# Shaping a nanobody against an ArsR family regulator

The starting design is a nanobody that sits against strands, a helix and loops of its target, an ArsR family transcriptional regulator from Roseibium.

Target sequence: MDVSKTTVLFLCRDNALLGPLAEAYFNRQGGGLVRSFSAGVDPVDELDSNVTRLLCARGMSVDGLGPKSFEVFTMAHAPLPDRLIVLDGCFLPELPKPWQGEVPVHNWCVAAGVGYPRSYSAAAEYFRRIRNAVDRVLEPGPRETYPSTRVA

Starting nanobody: QVQLVESGGGLAKPGGSLRLSCVATGTVTRIAIGGWYRQAPGKDRELVAEITAGGVINYADSVKGRFTISRDDAKNAVYLQMSDLKSEDTAVYYCNIFAFVRGGGSESLKTYWGQGTRVTVSS

This is the structural model for those sequences.
Amino acid sequence: MDVSKTTVLFLCRDNALLGPLAEAYFNRQGGGLVRSFSAGVDPVDELDSNVTRLLCARGMSVDGLGPKSFEVFTMAHAPLPDRLIVLDGCFLPELPKPWQGEVPVHNWCVAAGVGYPRSYSAAAEYFRRIRNAVDRVLEPGPRETYPSTRVA
Amino acid sequence: QVQLVESGGGLAKPGGSLRLSCVATGTVTRIAIGGWYRQAPGKDRELVAEITAGGVINYADSVKGRFTISRDDAKNAVYLQMSDLKSEDTAVYYCNIFAFVRGGGSESLKTYWGQGTRVTVSS
Repeated sequence: MDVSKTTVLFLCRDNALLGPLAEAYFNRQGGGLVRSFSAGVDPVDELDSNVTRLLCARGMSVDGLGPKSFEVFTMAHAPLPDRLIVLDGCFLPELPKPWQGEVPVHNWCVAAGVGYPRSYSAAAEYFRRIRNAVDRVLEPGPRETYPSTRVA
Repeated sequence: QVQLVESGGGLAKPGGSLRLSCVATGTVTRIAIGGWYRQAPGKDRELVAEITAGGVINYADSVKGRFTISRDDAKNAVYLQMSDLKSEDTAVYYCNIFAFVRGGGSESLKTYWGQGTRVTVSS
């Protein structure tokens, strides 16, 4: 009965927009095979208002989402994430030493640079890029296409 | 039970070529992300190349244009063709996969590392 799910941690600067979108979508598409979280290197206090709008439009909840520091995941009792996915990787600070060389890091770069636009149309495009990147990871087997869209 | 079988490493001269192979055996049903990492003496392990099931490829800047990653999904294999080798490519190369595995009648998504294969580039 002890099933230790693979843990994916999404990283971005402030964890207000990109991380929450990726976390919500990855958890939905992963179908219980994986658990993801998100964190920021310099988190703000509140979610970007576009998170709720974009997620609700696709029937996803914002429950449990919120900006938080990556340091929550480096505390003495925290397990190492199995993978890191950097969403705005052009400005990623130095990762914690225990993660370096031990945790695979993927740079998706779905928005980059300080001050990228946060309008609804820009956020929708970032979310589209996130959804595509997630789907490419979770795509069904190499020789067959499975119609997995019928299972939420 | 999953094992990664790495091969193709060894000694090369500058300008030479090697082809690394990583085959996932056991209960792997498919690879979501395959990749190669390397660790030179005194340095941290770093990404060399990765490829997703959807065919998205990423290379470290230092190898772009010289190395080519590919995959054979029928064999659950990931390959790294290394060309125009340089002394700074000397390292232990590790295969890494993020893969779906079947066990006990259910499927899970897991990370596996290879044991590493040494590549030495010297004249």

Numbering runs sequentially along each chain. The nanobody's CDR1 and CDR2 loops meet the target's His106 and the stretch from Arg136 to Pro140. CDR3 lies across the target's Ser4, Thr6, Leu33 and Arg83, while the framework touches Gly101 and Pro104.

All structures and outcomes here are computed rather than measured. Each candidate is compared with the current lead, initially the starting design. Swapped residues always belong to the binder, and their partners to the target.

## 1. Phe98Gln and Ser108Pro

In CDR3, Phe98 packs against Thr6, Arg83 and Val137, while Ser108 grazes Leu33. Do these swaps help or harm binding?

Result: They are predicted to harm it greatly, and no reliable pose emerges. Glutamine may be too polar here, or proline may distort the loop.

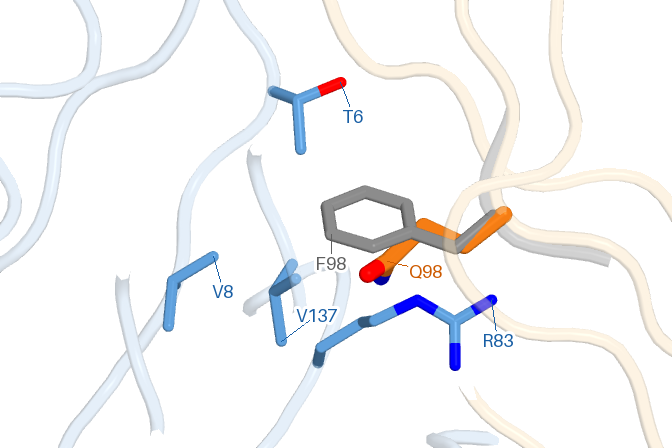
Phe98Gln on the earlier pose near Thr6, Arg83 and Val137, with the old side chain gray, the new orange and target residues blue. Only one of the repeated predictions is pictured each time, with dashes for its possible hydrogen bonds; the discussion ignores those that don't recur across predictions.

## 2. Ile33Val, Ile97Phe and Leu109Val

Ile33 in CDR1 contacts His106 and Val137. In CDR3, the backbones of Ile97 and Leu109 hydrogen-bond to Arg83 and Thr6, respectively. How would binding shift?

Result: It would likely weaken sharply, with no dependable placement. The shorter valines may leave gaps, but no swap is isolated.

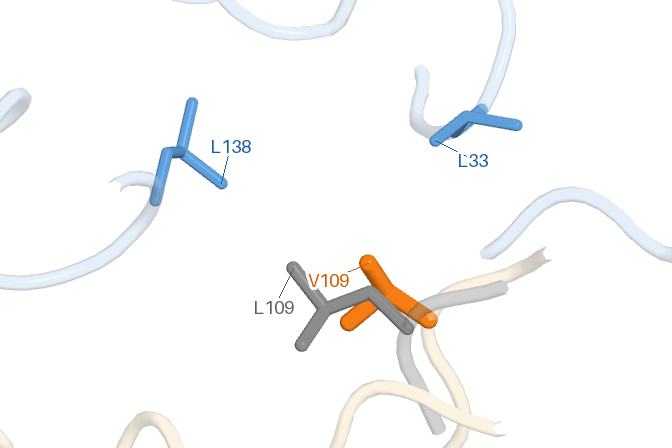
Leu109Val near the target's Leu33 and Leu138.

## 3. Gly54Thr, Ser108Tyr and Thr111Ala

Gly54 in CDR2 skims Arg136, Ser108 skims Leu33, and Thr111 in CDR3 hydrogen-bonds to Arg83. Is binding diminished?

Result: Yes, predicted binding drops steeply and the pose becomes uncertain. Alanine lacks threonine's hydroxyl, one possible cause.

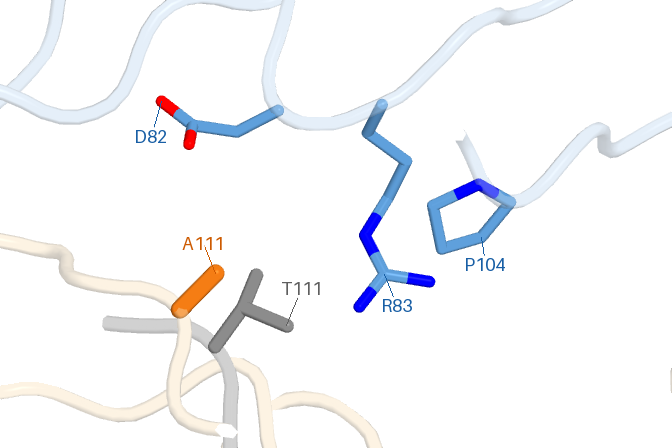
Thr111Ala near the target's Asp82, Arg83 and Pro104.

## 4. Arg30Ser and Phe98Ile

Arg30 in CDR1 hydrogen-bonds to the backbone of Leu138 and Glu139 and rests on Pro140. Phe98 contacts Thr6, Arg83 and Val137. Is the interaction likely to be reinforced?

Result: No, it is likely badly undermined, leaving no credible pose. Serine probably cannot match arginine's reach, and isoleucine may also fit poorly.

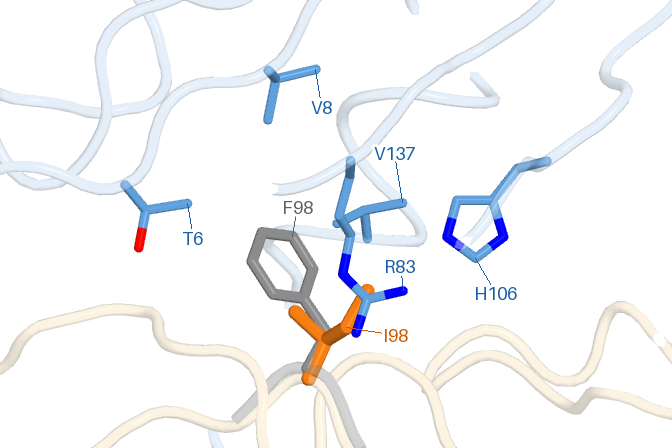
Phe98Ile on the earlier pose near Thr6, Arg83 and Val137.

## 5. Phe98Leu

This time only Phe98, lying against Thr6, Arg83 and Val137, changes. What is the consequence for binding?

Result: Enhanced binding is predicted, and this becomes the current lead. Leu98 stays hydrophobic but packs only against Arg83, so its contacts do not explain the gain.

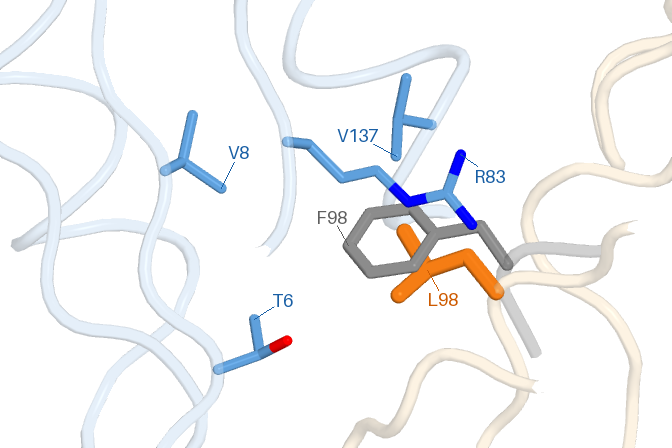
Phe98Leu near the target's Thr6, Val8, Arg83 and Val137.

## 6. Gly54Gln and Leu109Ile

In the current lead, Gly54 shares a backbone hydrogen bond with Arg136, and Leu109 rests on Thr6. Do the swaps help or harm?

Result: They harm predicted binding considerably. Gln54 trades that bond for packing on Arg136 and a bond to Pro140's backbone. Ile109 bonds to Thr6 backbone to backbone and touches Leu33 and Val34. These contacts leave the loss unexplained.

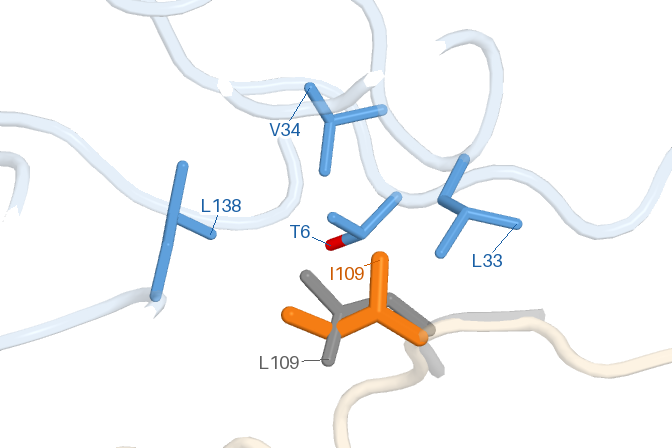
Leu109Ile near the target's Thr6, Leu33 and Val34.

## 7. Gly54Ser and Leu98Phe

Gly54 bonds to Arg136's backbone, and Leu98 leans on Arg83. How would binding shift?

Result: It would likely weaken. Ser54 merely packs against Arg136, which the binder's Val56 no longer touches. Phe98 regains Thr6 and Val137, but undoing the earlier favorable swap plausibly contributes to the decline.

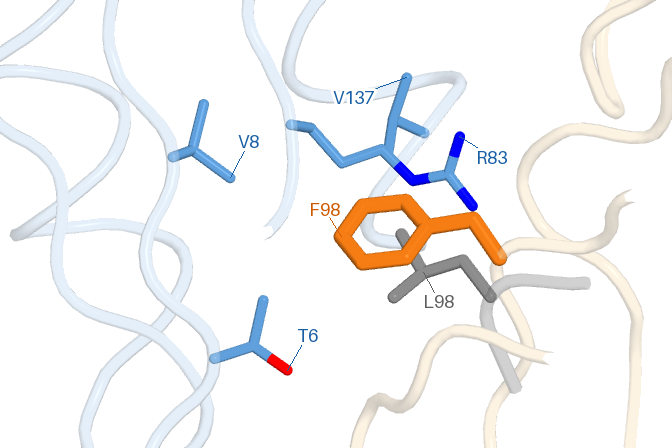
Leu98Phe near the target's Thr6, Arg83 and Val137.

## 8. Leu98Asp and Lys110Phe

Leu98 contacts Arg83, while Lys110 in CDR3 hydrogen-bonds to Ser4's backbone. Is binding diminished?

Result: Yes, severely in the prediction, which finds no trustworthy pose. Burying aspartate may be costly even beside an arginine, and phenylalanine's side chain cannot donate a hydrogen bond.

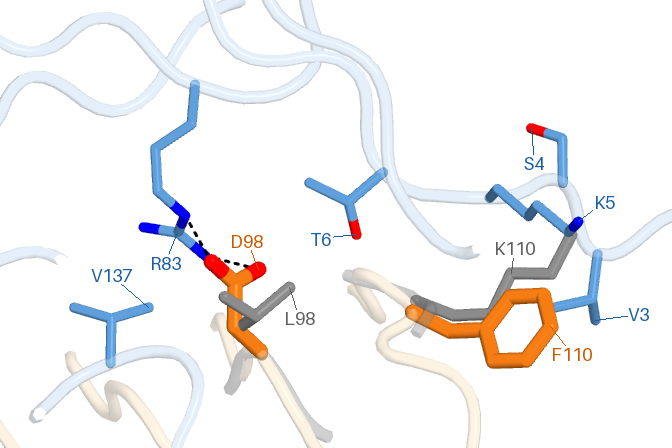
Lys110Phe and Leu98Asp near Ser4, Thr6, Arg83 and Val137.

## 9. Phe100Tyr and Thr111Asn

Phe100 in CDR3 packs against Leu33, and Thr111 bonds to Arg83. Are the swaps likely to reinforce the interaction?

Result: No, they likely undermine it heavily, and placement is unreliable. Tyrosine's hydroxyl may suit the greasy surface poorly, or asparagine may miss threonine's bonding geometry.

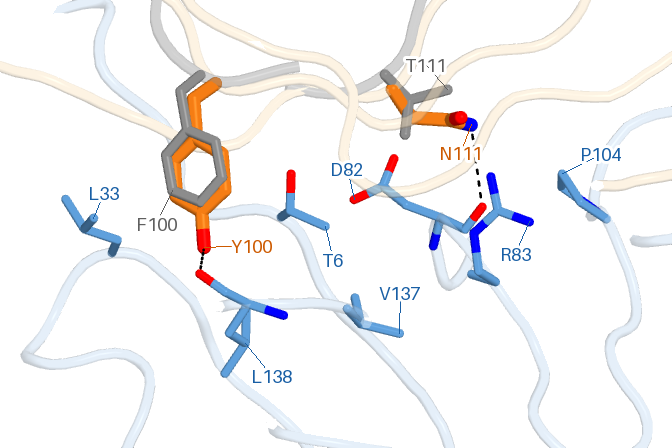
Phe100Tyr and Thr111Asn near Leu33, Arg83 and Leu138.

## 10. Leu98Lys and Glu107Gly

Leu98 sits against Arg83, and Glu107 in CDR3 brushes Leu33. What follows for binding?

Result: Greatly reduced binding is predicted, without a convincing pose. Lysine may be repelled by Arg83, and glycine may loosen the loop.

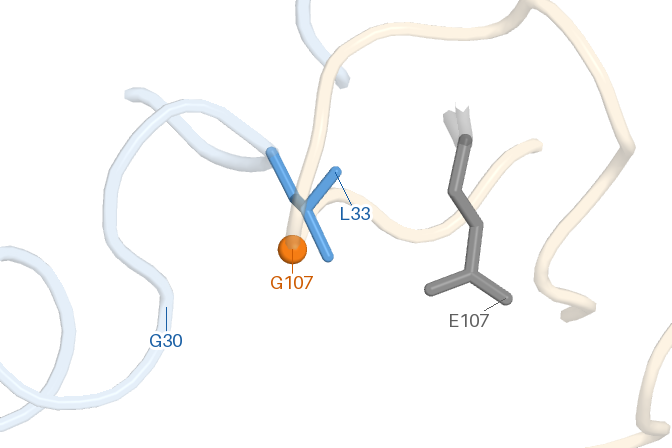
Glu107Gly on the earlier pose near the target's Gly30 and Leu33.

## 11. Gly54Phe and Ile97Tyr

Both old residues hydrogen-bond through their backbones, Gly54 to Arg136 and Ile97 to Arg83. Do the swaps help or harm?

Result: They help predicted binding, and both enter the current lead. Phe54 spreads across Arg136, Pro140, Gly141 and Pro142. Tyr97 keeps the backbone bond, and the binder's Thr111 now also packs against Arg83. Aromatic rings suit proline surfaces, but neither swap can take sole credit.

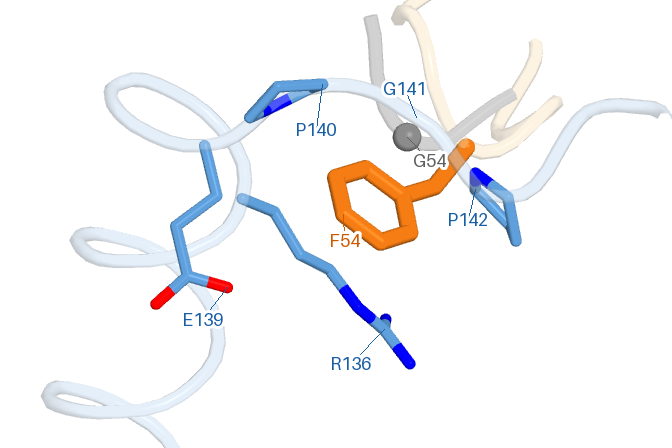
Gly54Phe near the target's Arg136, Pro140, Gly141 and Pro142.

## 12. Arg30Lys and Ala32Gly

Arg30 bonds to the backbone of Leu138 and Glu139, while Ala32 in CDR1 rests on Val137. How would binding shift?

Result: It would likely weaken greatly. Lys30 keeps the Glu139 bond but loses Leu138, Gly32 scarcely reaches the target, and the binder's Phe54 loses Pro140 and Pro142. Arginine's branched tip and alanine's methyl may together steady this region.

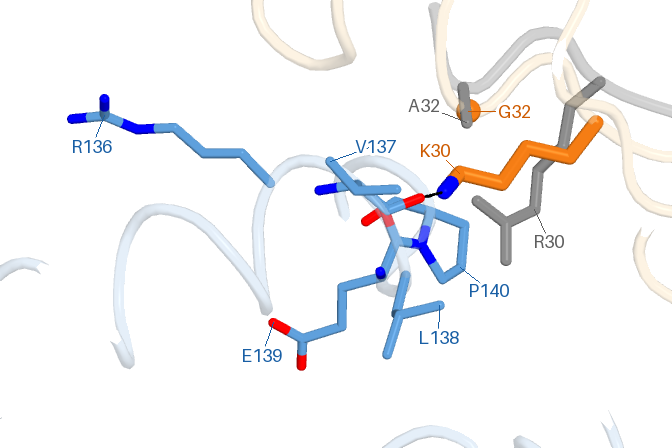
Arg30Lys and Ala32Gly near Val137, Leu138, Glu139 and Pro140.

## 13. Arg30Lys, Asn96Arg and Leu109Tyr

Arg30 holds the backbone of Leu138 and Glu139. In CDR3, Asn96 hydrogen-bonds to Arg83, and Leu109's backbone to Thr6. Is binding diminished?

Result: Yes, predicted binding falls sharply, and the nanobody adopts a different pose. Lys30 touches Pro93, Tyr109 lies against Phe70 and Leu92 through Glu94, and Arg96 forms a salt bridge with Asp42 near the like-charged Arg13. Repulsion between Arg96 and Arg83 may disfavor the original pose.

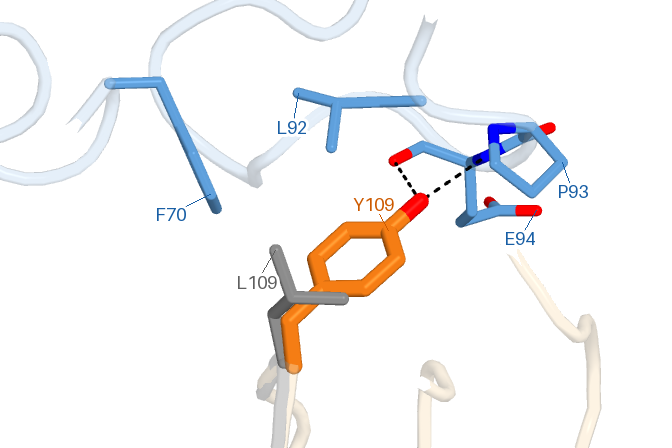
Leu109Tyr near Phe70, Leu92, Pro93 and Glu94, with the old binder laid onto the new pose.

## 14. Tyr97Glu and Lys110Arg

Tyr97's backbone bonds to Arg83, and Lys110 hydrogen-bonds to Ser4. Is the interaction likely to be reinforced?

Result: No, it is likely undermined. Glu97 hardly meets Arg83 despite their opposite charges, and Arg110 only packs against Ser4. The lost hydrogen bonds may account for the decline.

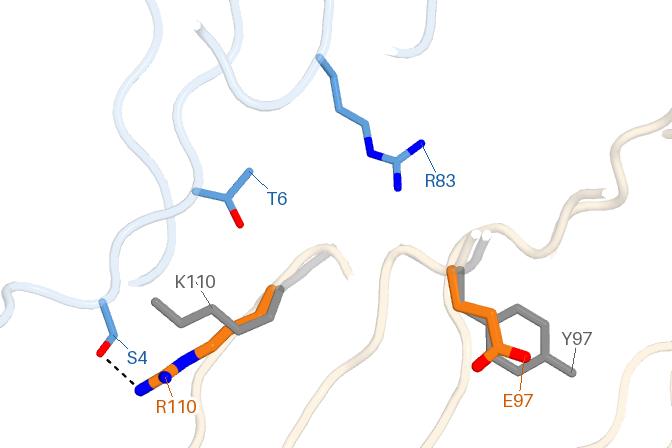
Lys110Arg and Tyr97Glu near Ser4, Thr6 and Arg83.

## 15. Glu50Leu

Glu50 in CDR2 hydrogen-bonds to His106. What does leucine mean for binding?

Result: Much reduced binding is predicted, with no secure pose. Leucine's side chain cannot accept a hydrogen bond, so this lone swap suggests that His106 needs a polar partner.

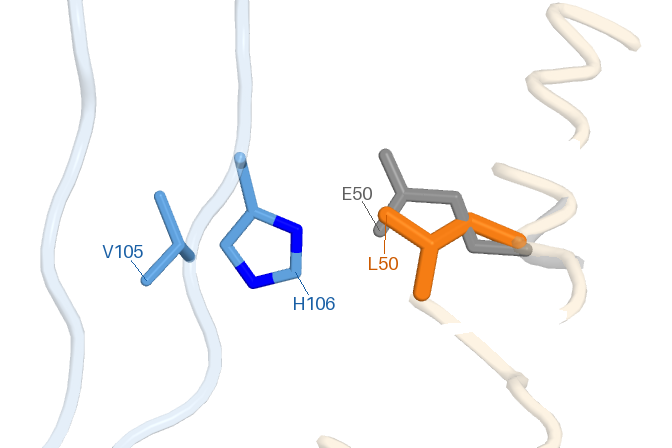
Glu50Leu on the earlier pose near Val105 and His106.

## 16. Phe54Gln

Phe54 covers Arg136 and Pro140 through Pro142. Does glutamine help or harm?

Result: Neither, really, in the prediction, and the current lead keeps Phe54. Gln54 packs against Arg136 and bonds to the backbone of Glu139 and Pro140, perhaps offsetting the lost ring. This tolerance casts suspicion on Leu109Ile in candidate 6, although the surrounding sequence differs.

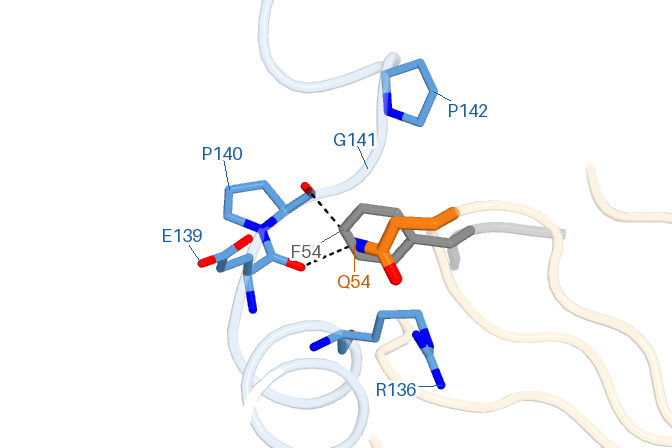
Phe54Gln near the target's Arg136, Glu139, Pro140 and Pro142.

## 17. Gly55Arg, Leu98Trp and Lys110Gln

Gly55 in CDR2 has no lasting target contact, Leu98 touches Arg83, and Lys110 bonds to Ser4. How would binding shift?

Result: It would probably strengthen, and all these swaps are kept. Arg55 forms a salt bridge with Glu144. Trp98 hydrogen-bonds to Thr6 and packs against Thr6, Val8, Phe26, Arg83 and Val137, while Gln110 retains the bond to Ser4's backbone. Fuller packing and charge pairing may both contribute, but their shares are unknown.

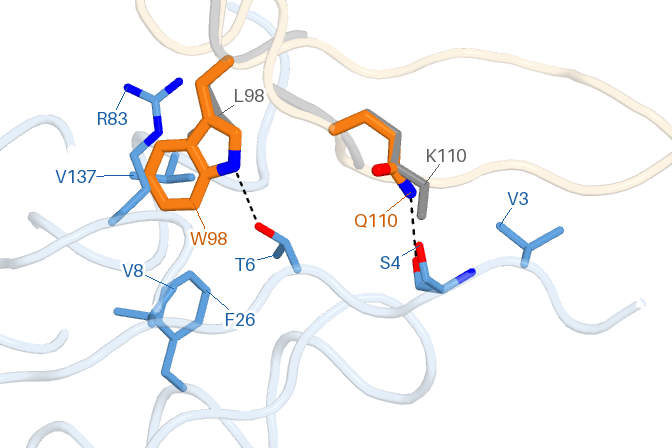
Leu98Trp and Lys110Gln near Ser4, Thr6, Val8, Phe26, Arg83 and Val137.

## What this target wants from a binder

Candidate 17 is the best overall, with a confidently modelled interface and far better predicted binding than the start. It carries Gly54Phe, Gly55Arg, Ile97Tyr, Phe98Trp and Lys110Gln.

Final nanobody: QVQLVESGGGLAKPGGSLRLSCVATGTVTRIAIGGWYRQAPGKDRELVAEITAFRVINYADSVKGRFTISRDDAKNAVYLQMSDLKSEDTAVYYCNYWAFVRGGGSESLQTYWGQGTRVTVSS

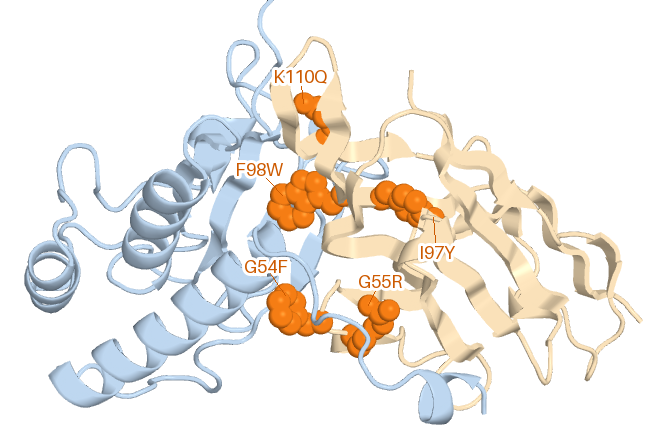
The final complex, with the target pale blue, the binder pale orange and side chains that differ from the start as orange spheres.

The predictions favor a large hydrophobic residue at binder position 98, beside the target's Arg83. Leucine improves on phenylalanine, and tryptophan, in the best design, also reaches Val8 and Phe26. Binder position 54 accepts phenylalanine or glutamine against the target's proline-rich loop, with Arg55 alongside to meet Glu144.

They also favor keeping the binder's hydrogen-bonding groups: Glu50 for His106, Arg30 for the Leu138 and Glu139 backbone, Asn96, Thr111 and the Tyr97 backbone for Arg83, and lysine or glutamine at 110 for Ser4. The binder's Ala32, Ile33, Phe100 and Leu109 supply nonpolar packing.

The clearest thing to avoid is a nonpolar replacement for Glu50. Charges at binder positions 96 to 98, and substitutions at 30, 109 or 111, also accompany weaker predicted binding, though only in combined swaps.